A minibinder against the UPF0102 protein Deba_3162

The binder covers a surface of the bacterial UPF0102 protein Deba_3162 where a helix runs alongside the exposed edge of a β-strand. The helix offers a face for side chains to rest on, and the strand offers backbone groups for hydrogen bonding. All structures and binding effects described here are computed, and none has been measured.

Target sequence: MPRPRLGEEAEALARGRLEALGMRVVGANVRTTAGELDLIAWDGDVLVFVEVKGRSGAACGLPEEAVDARKRRRLAQAAQAYLAGAPGPPVCRFDVVAVDLAAGGARVRHLPDAFRPGD

Starting binder, 67 residues: MPRRYRVRSFLAAFRPGVVVLIVRQLNADDPDDAWAYLTRDRSEPLPDQEIDNDRDLERFLRRVLRR

The predicted pose of the binder on its target:
């Protein structure tokens, strides 16, 4: 059976998870000159850039939900581009939400502070 | 000790008639795990609720996710 609207469903499930945690989602699929940001949310006074990793099948929930170094650099660049128009940058954080789609639902894992932009 | 759950729900912003359910175990040590579901044919979120055991959760989900 084909996987209908995987990106839209994964993003919606991730957004719901962040809202259930009390975060306020302020951006989705935001394009910058340096790339796209999946979700942007406030966690109190911290601005959080959230990468959504969607998967399907029984292999969901693999122990390594890490974002590789190349992707981390691109996300950091996109975040910097997003912040360029803001007066005084806020404290920022990068989170991952791993969405493991299955029939009828998904396991959703929120990995706060999953990486820091490099030294 | 039976596992207990919290269910919260939210309208899906991209599609009318869809509600996202978030189910989290209340007596788990790991707050990072949750289960999420998309419903159909719903224009309002369900009330927040707690569910006291696995059997009741399974019954709740069967009702909400079907038809």
């Amino acid at each position: 059976m084909p996987r209908p609207r995987l990106g839209e469903e994964a993003e919606a499930l991730a957004r719901g998870r962040l809202e259930a945690l009390g975060m306020r989602v302020v951006g989705a699929n935001v394009r910058t000159t340096a790339g796209e940001l999946d979700l942007i949310a406030w966690d109190g006074d911290v601005l959080v850039f959230v990468e959504v990793k969607g998967r399907s099948g029984a292999a969901c929930g693999l122990p390594e939900e890490a974002v590789d170094a190349r992707k981390r650099r691109r996300l950091a660049q996109a975040a910097q581009a997003y912040l360029a128009g803001a007066p005084g940058p806020p404290v920022c954080r990068f989170d991952v939400v791993a969405v493991d789609l299955a029939a009828g639902g998904a396991r959703v894992r929120h990995l706060p502070d999953a990486f820091r932009p490099g030294d | 000790m039976p596992r207990r759950y919290r269910v919260r729900s939210f309208l899906a912003a991209f599609r009318p008639g869809v509600v996202v359910l978030i189910v989290r175990q209340l007596n788990a040590d790991d707050p990072d795990d949750a289960w999420a579901y998309l419903t159909r044919d719903r224009s309002e979120p369900l009330p927040d609720q707690e569910i006291d055991n696995d059997r009741d959760l399974e019954r709740f989900l069967r009702r909400v996710l079907r038809r």

In the starting model, the binder's third strand and the loop before it pair with the backbone of target Ala106, Val108 and His110, while its first and second strands lie against the helix. Each design is made from the running best and compared with it.

Design 1. Changing binder Asp32 to Asn and Asp33 to Glu gives what is expected to be a stronger binder than the start. Asn32 keeps the backbone hydrogen bonds to target Arg17 and His110. The longer Glu33 lies against both target Arg107 and Arg109, although this model lacks the salt bridge that Asp33 makes with Arg107. Either the added reach or the neutral residue at 32 may help. Both substitutions are carried forward.

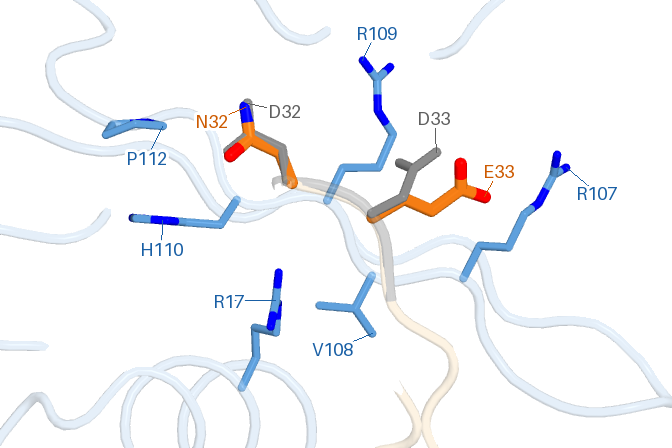
Binder Asp32 to Asn and Asp33 to Glu, with old side chains in gray, new ones in orange, and target residues including Arg17, Arg107, Arg109 and His110 in blue. In every panel, a dashed line is a polar contact in that particular model; the text goes by what most predictions agree on, which may be fewer bonds.

Design 2. With Phe10 to Asn and Glu33 to Arg, the design is expected to be a much weaker binder. In the running best, Phe10 covers target Gly16, Glu19 and Ala20, and Glu33 meets target Arg107 and Arg109. The variant cannot be placed reliably on the target. Losing a hydrophobic ring and setting a positive charge beside arginines are both plausible costs, and neither substitution is kept.

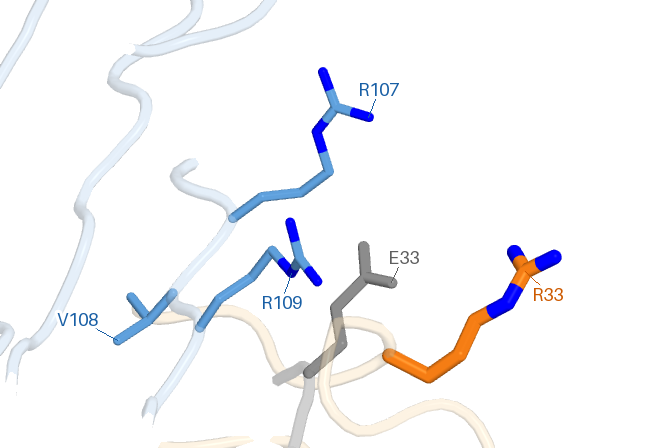
Binder Glu33 to Arg near target Arg107, Val108 and Arg109, with the variant laid onto the earlier design's pose.

Design 3. Ala34 to Tyr, on its own, is expected to make a weaker binder. The alanine rests against target Arg17 while its backbone bonds to target Val108. The variant's position is uncertain, but a phenol ring probably needs more room than the paired strands leave. Ala34 stays.

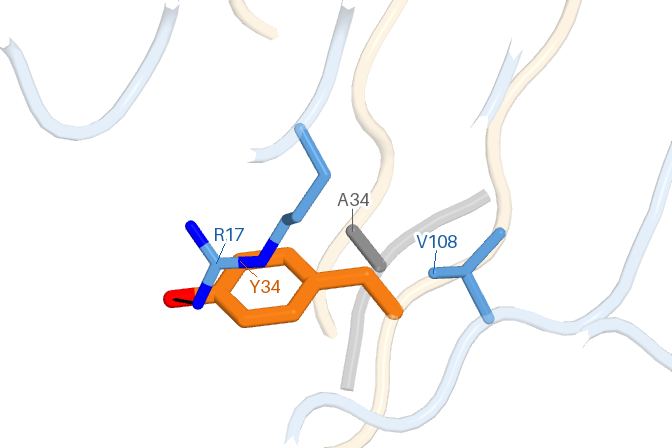
Binder Ala34 to Tyr beside target Arg17 and Val108.

Design 4. The design carrying Leu38 to Ile and Arg40 to Glu is expected to bind about as well as the running best. Isoleucine contacts target Glu9 and Leu13 just as leucine does, consistent with their similar size and hydrophobicity. Binder Arg40 only grazes target Met1, and Glu40 has no lasting partner, so the charge reversal seems peripheral. Neither substitution is adopted.

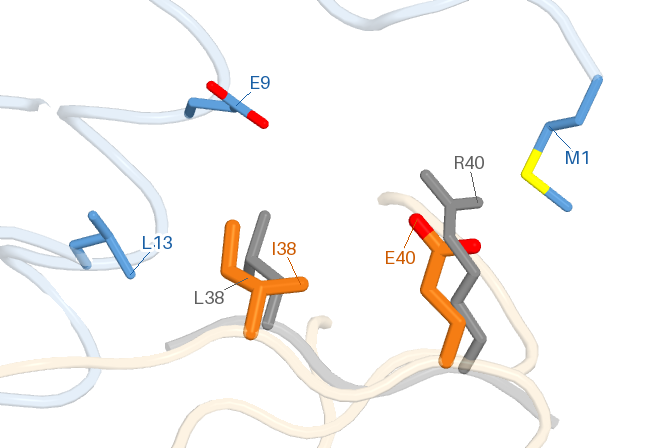
Binder Leu38 to Ile and Arg40 to Glu, with target Met1, Glu9 and Leu13.

Design 5. Substituting binder Arg15 to Val leaves the expected binding essentially unchanged. This loop arginine brushes target Met1, Pro2 and Pro4, whereas valine makes no persistent contact. Elsewhere, binder Arg67 comes to rest on target Gly104, with no evident net benefit. Light contact with the target's amino terminus appears to matter little, and the running best stands.

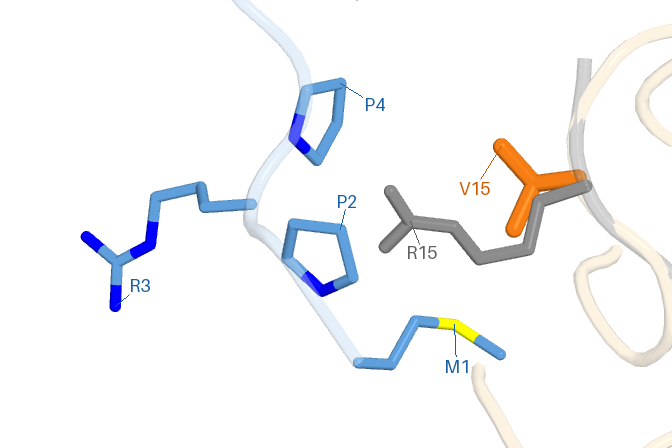
Binder Arg15 to Val near target Met1, Pro2, Arg3 and Pro4.

Design 6. Glu33 to Ile together with Tyr37 to Ile is expected to yield a weaker binder. Both lie on the binder's pairing strand, Glu33 against target Arg107 and Arg109, and Tyr37 over target Gly104 and Gly105. Isoleucine offers neither a negative charge for the arginines nor a flat ring for the glycines. Either loss could matter, but no dependable bound arrangement emerges to distinguish them. The pair is dropped.

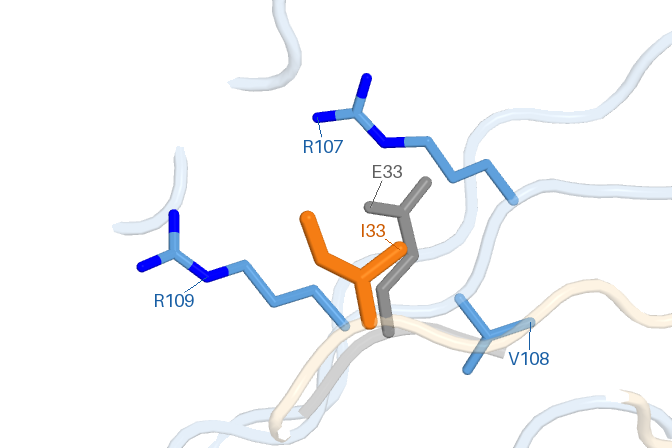
Binder Glu33 to Ile beside target Arg107, Val108 and Arg109.

Design 7. After Trp35 to Phe and Ala36 to Gln, a much weaker binder is expected. In the running best, Trp35 lies on target Ala106 and Arg107, while Ala36 touches target Leu13 and bonds to the backbone of target Ala106. The variant has no well-defined placement. Phenylalanine stays aromatic, whereas glutamine adds polar bulk against a leucine, which makes it the likelier cause, though this design cannot separate them. Neither is retained.

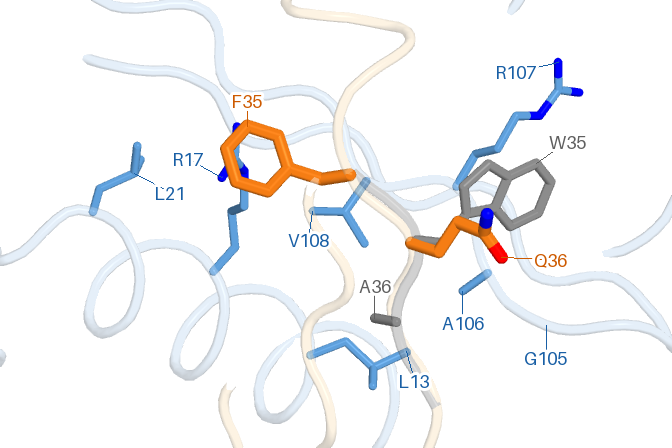
Binder Trp35 to Phe and Ala36 to Gln, overlaid on the earlier design's pose, with target residues including Leu13, Ala106 and Arg107.

Design 8. Ala36 to Asn alone is expected to give a much weaker binder. The alanine's contacts with target Leu13 and Ala106 give way to an unresolved binding mode. A change at position 36 is thus enough for a large predicted loss. As with glutamine, a larger polar side chain probably fits badly against Leu13 and hinders strand pairing. The running best keeps Ala36.

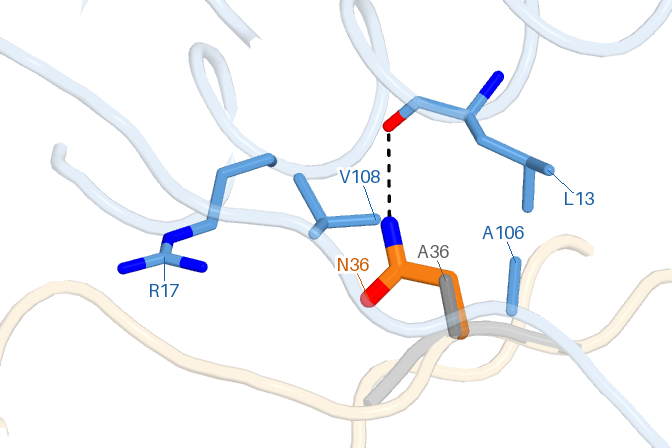
Binder Ala36 to Asn among target Leu13, Arg17, Ala106 and Val108.

Design 9. With Phe14 to Asp, the design is expected to be a stronger binder. The loop phenylalanine contacts target Pro4 and Ala12, while aspartate has no regular partner on the target. Neighbouring binder Ala13, however, now rests against target Arg15. The loop may settle better without the ring, or its new charge may suit an arginine-rich surface, but the contacts alone do not explain the gain. Asp14 joins the running best.

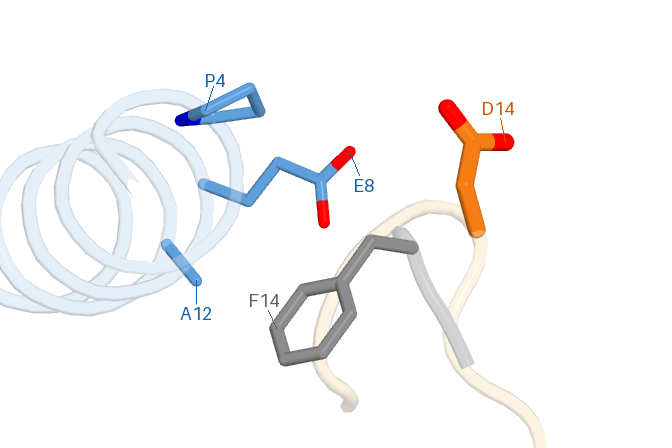
Binder Phe14 to Asp near target Pro4, Glu8 and Ala12.

Design 10. Arg8 to Pro produces what is expected to be a weaker binder. From the binder's first strand, Arg8 hydrogen-bonds to the backbone of target Ala20, a residue that proline scarcely reaches. Proline cannot donate that bond and also tends to disturb β-strands, so both effects may contribute. Arg8 is retained.

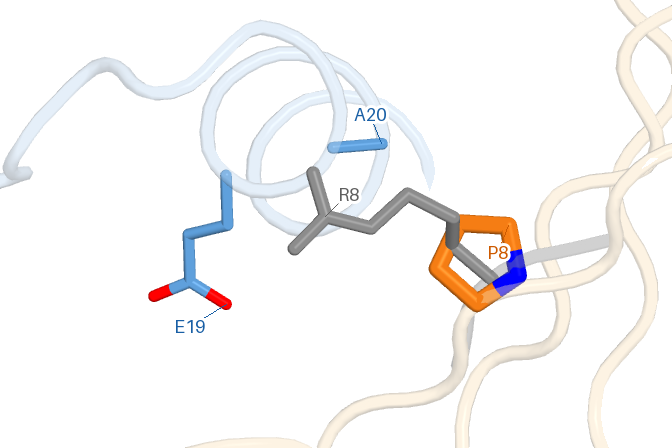
Binder Arg8 to Pro beside target Glu19 and Ala20.

Design 11. The Tyr37 to Trp variant is expected to be neither a stronger nor a weaker binder. Tryptophan still covers target Gly104 and Gly105 and adds a hydrogen bond to the Gly104 backbone. Binder Val20 gains contact with target Gly16, while binder Trp35 loses its packing against target Ala106. These changes may offset one another, and an exposed hydrogen bond often adds little because water competes for it. Tyr37 remains.

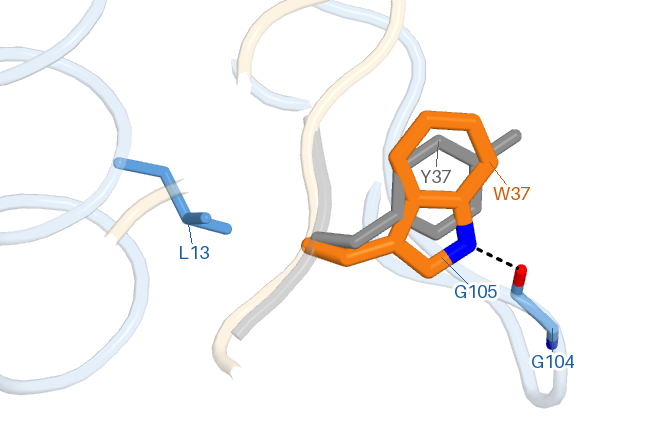
Binder Tyr37 to Trp with target Leu13, Gly104 and Gly105.

Design 12. Combining Asp30 to Asn with Ala34 to Leu is expected to make a far weaker binder. In the running best, loop residue Asp30 forms a salt bridge with target Arg109, and Ala34 sits against target Arg17 while pairing with target Val108. The variant's contacts cannot be assigned with confidence. Asparagine removes the charge, and leucine may crowd the site as proposed for tyrosine, so the cost could be shared. Both are discarded.

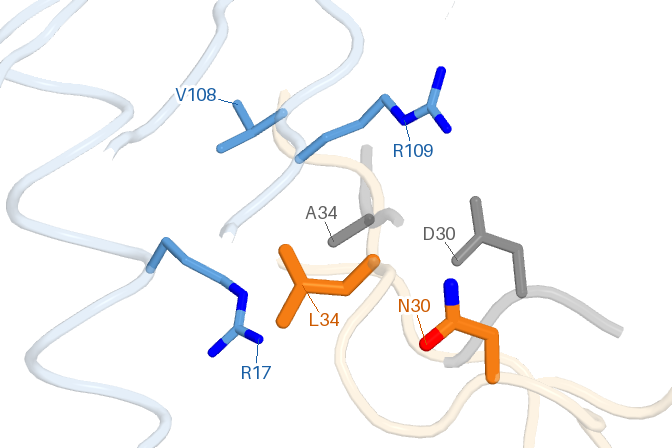
Binder Ala34 to Leu and Asp30 to Asn, with target Arg17, Val108 and Arg109.

Design 13. A design with Ile22 to His and Ala34 to Thr is expected to be a much weaker binder. Ile22, on the binder's second strand, fits against Gly16, Arg17 and Ala20 of the target helix, and Ala34 meets the same arginine. No trustworthy complex is obtained for the variant. Both substitutions bring polar groups and different shapes into this closely packed region, and either could disrupt it. The running best is unchanged.

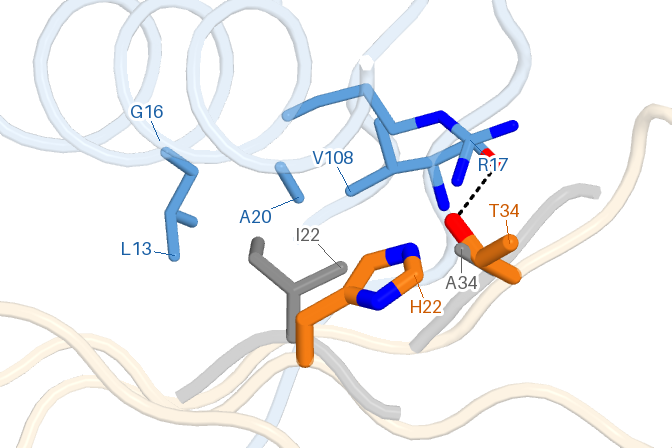
Binder Ile22 to His and Ala34 to Thr among target Leu13, Gly16, Arg17, Ala20 and Val108.

Design 14. Arg24 to Thr and Trp35 to Gln together are expected to give a stronger binder. Binder Arg24 holds a positive charge near target Arg17, whereas the neutral threonine just skims that residue. Gln35 gives up the tryptophan's packing on target Ala106 and Arg107, keeping only a slight touch on Ala106. Relief of charge repulsion is a reasonable explanation, although neither substitution is tested alone. Both pass into the running best.

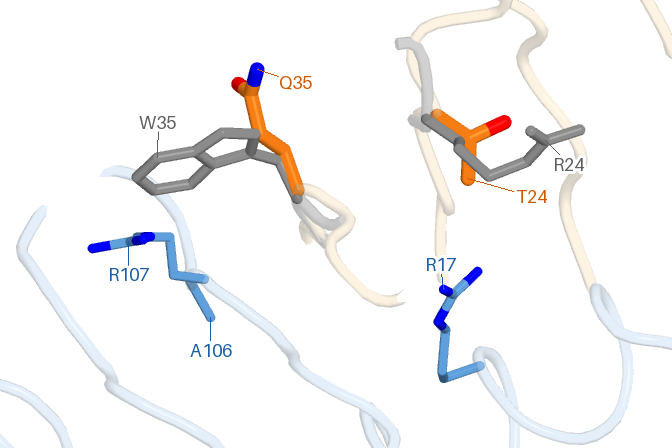
Binder Trp35 to Gln and Arg24 to Thr, with target Arg17, Ala106 and Arg107.

Design 15. When Asn32 to Asp accompanies Ala34 to Val, a weaker binder is expected. The backbone bonds to target Arg17, Val108 and His110 survive, but residue 32 no longer packs against His110. Packing is also lost between binder Arg8 and target Ala20, binder Glu33 and target Arg109, and binder Ala36 and target Leu13. This scattered loosening would fit a branched valine wedging the surfaces apart, though the restored aspartate may contribute. Neither is kept.

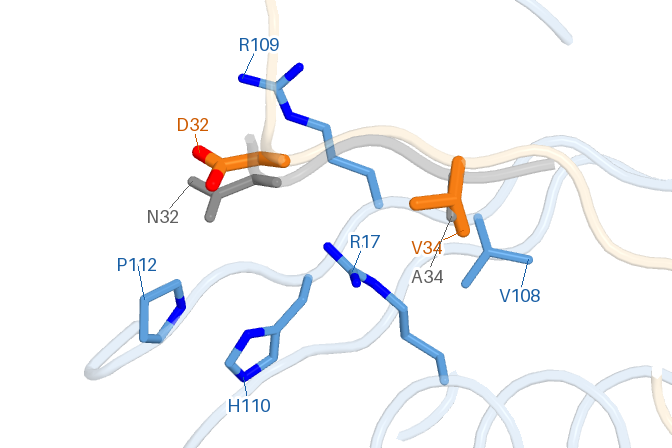
Binder Asn32 to Asp and Ala34 to Val near target Arg17, Val108, Arg109 and His110.

Design 16. With Arg8 to Phe, the design is expected to be a far weaker binder. In the running best, Arg8 both rests on target Ala20 and hydrogen-bonds to its backbone. Phenylalanine preserves only the packing. Taken with the proline variant, this suggests that the position needs a hydrogen-bond donor, and perhaps a positive charge near the end of the target helix. Arg8 stays.

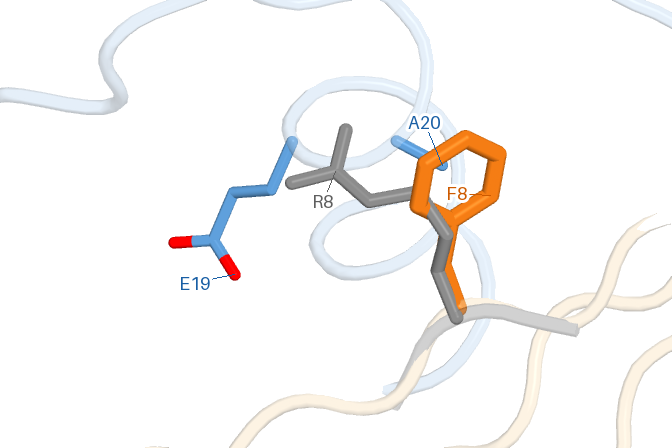
Binder Arg8 to Phe beside target Glu19 and Ala20.

Design 17. Pairing Ile22 to Val with Glu33 to Arg is expected to produce a much weaker binder. The smaller valine still reaches target Gly16, Arg17 and Ala20. Glu33 forms a salt bridge with target Arg107 in the current running best, and Arg33 puts a like charge there while still touching target Arg109. Binder Tyr37 also loses contact with target Gly104. Repulsion would fit design 2 as well, but neither design isolates it. The pair is set aside.

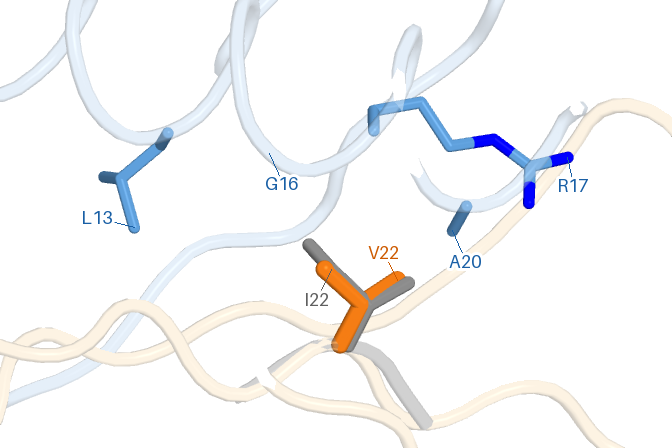
Binder Ile22 to Val against target Leu13, Gly16, Arg17 and Ala20.

Design 18. Phe10 to Leu and Glu33 to Asn give a design that is expected to be a weaker binder. Leucine meets target Gly16, Glu19 and Ala20 as the ring does. Asn33 stays against target Arg109 but, being neutral, cannot form the salt bridge with target Arg107. The lost charge, the smaller hydrophobic surface at position 10, or both may be responsible. Neither substitution goes forward.

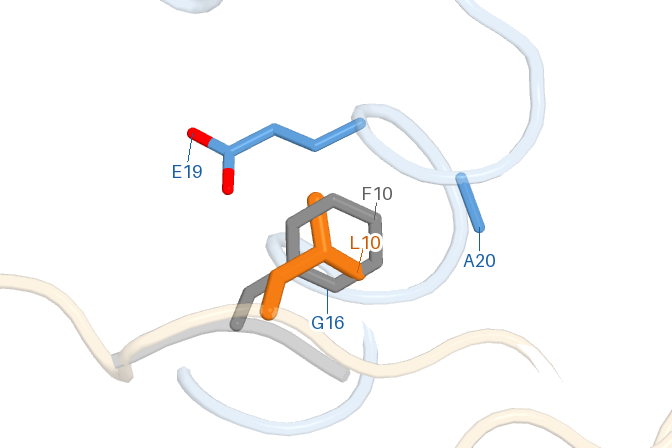
Binder Phe10 to Leu over target Gly16, Glu19 and Ala20.

Design 19. From Phe10 to Ile combined with Glu33 to Asp, a weaker binder is expected. Isoleucine keeps the contacts with target Gly16, Glu19 and Ala20, and aspartate keeps both the salt bridge to target Arg107 and the packing on target Arg109. Binder Val20 even gains contact with target Gly16. The contacts therefore do not account for the loss, though a flat ring and a longer acid may simply fit better. The running best holds.

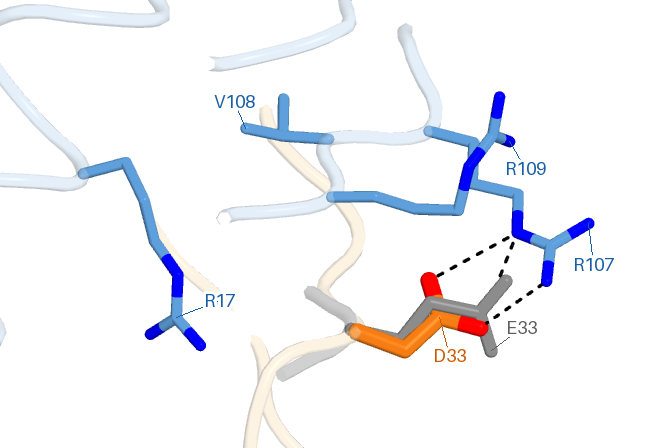
Binder Glu33 to Asp with target Arg17, Arg107, Val108 and Arg109.

The best design overall is design 14, which is expected to be a much stronger binder than the start and has a confidently predicted interface. It carries Phe14 to Asp, Arg24 to Thr, Asp32 to Asn, Asp33 to Glu and Trp35 to Gln.

Final binder sequence: MPRRYRVRSFLAADRPGVVVLIVTQLNADDPNEAQAYLTRDRSEPLPDQEIDNDRDLERFLRRVLRR

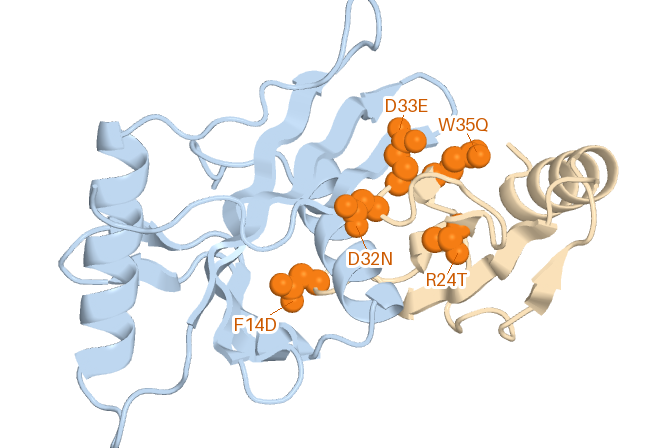
The whole final complex, with the target in pale blue, the binder in pale orange and the side chains that differ from the start as orange spheres.

Against this target, the predictions favor a binder that pairs closely with the exposed strand, using the backbone of positions 32, 34 and 36 to bond with target His110, Val108 and Ala106. Alanine is preferred at binder positions 34 and 36, where every design with a larger residue is predicted to bind more weakly. Glutamate is favored at 33, facing target Arg107 and Arg109, with asparagine beside it at 32, although the evidence for both comes from paired substitutions. Tyrosine or tryptophan serves at 37 over the target's glycines, and leucine or isoleucine at 38.

Along the helix, the predictions favor binder Arg8 for its hydrogen bond to target Ala20. They also support hydrophobic Phe10 and Ile22 over target Gly16 and Ala20, again on paired evidence. Aspartate is preferred to phenylalanine at binder position 14, and a neutral threonine at 24 is favored in combination with glutamine at 35, while loop positions 15 and 40 appear tolerant. The changes to avoid are added bulk at 34 or 36, loss of the hydrogen-bond donor at 8 and, probably, positive charge at 24 or 33, where the binder faces the target's arginines.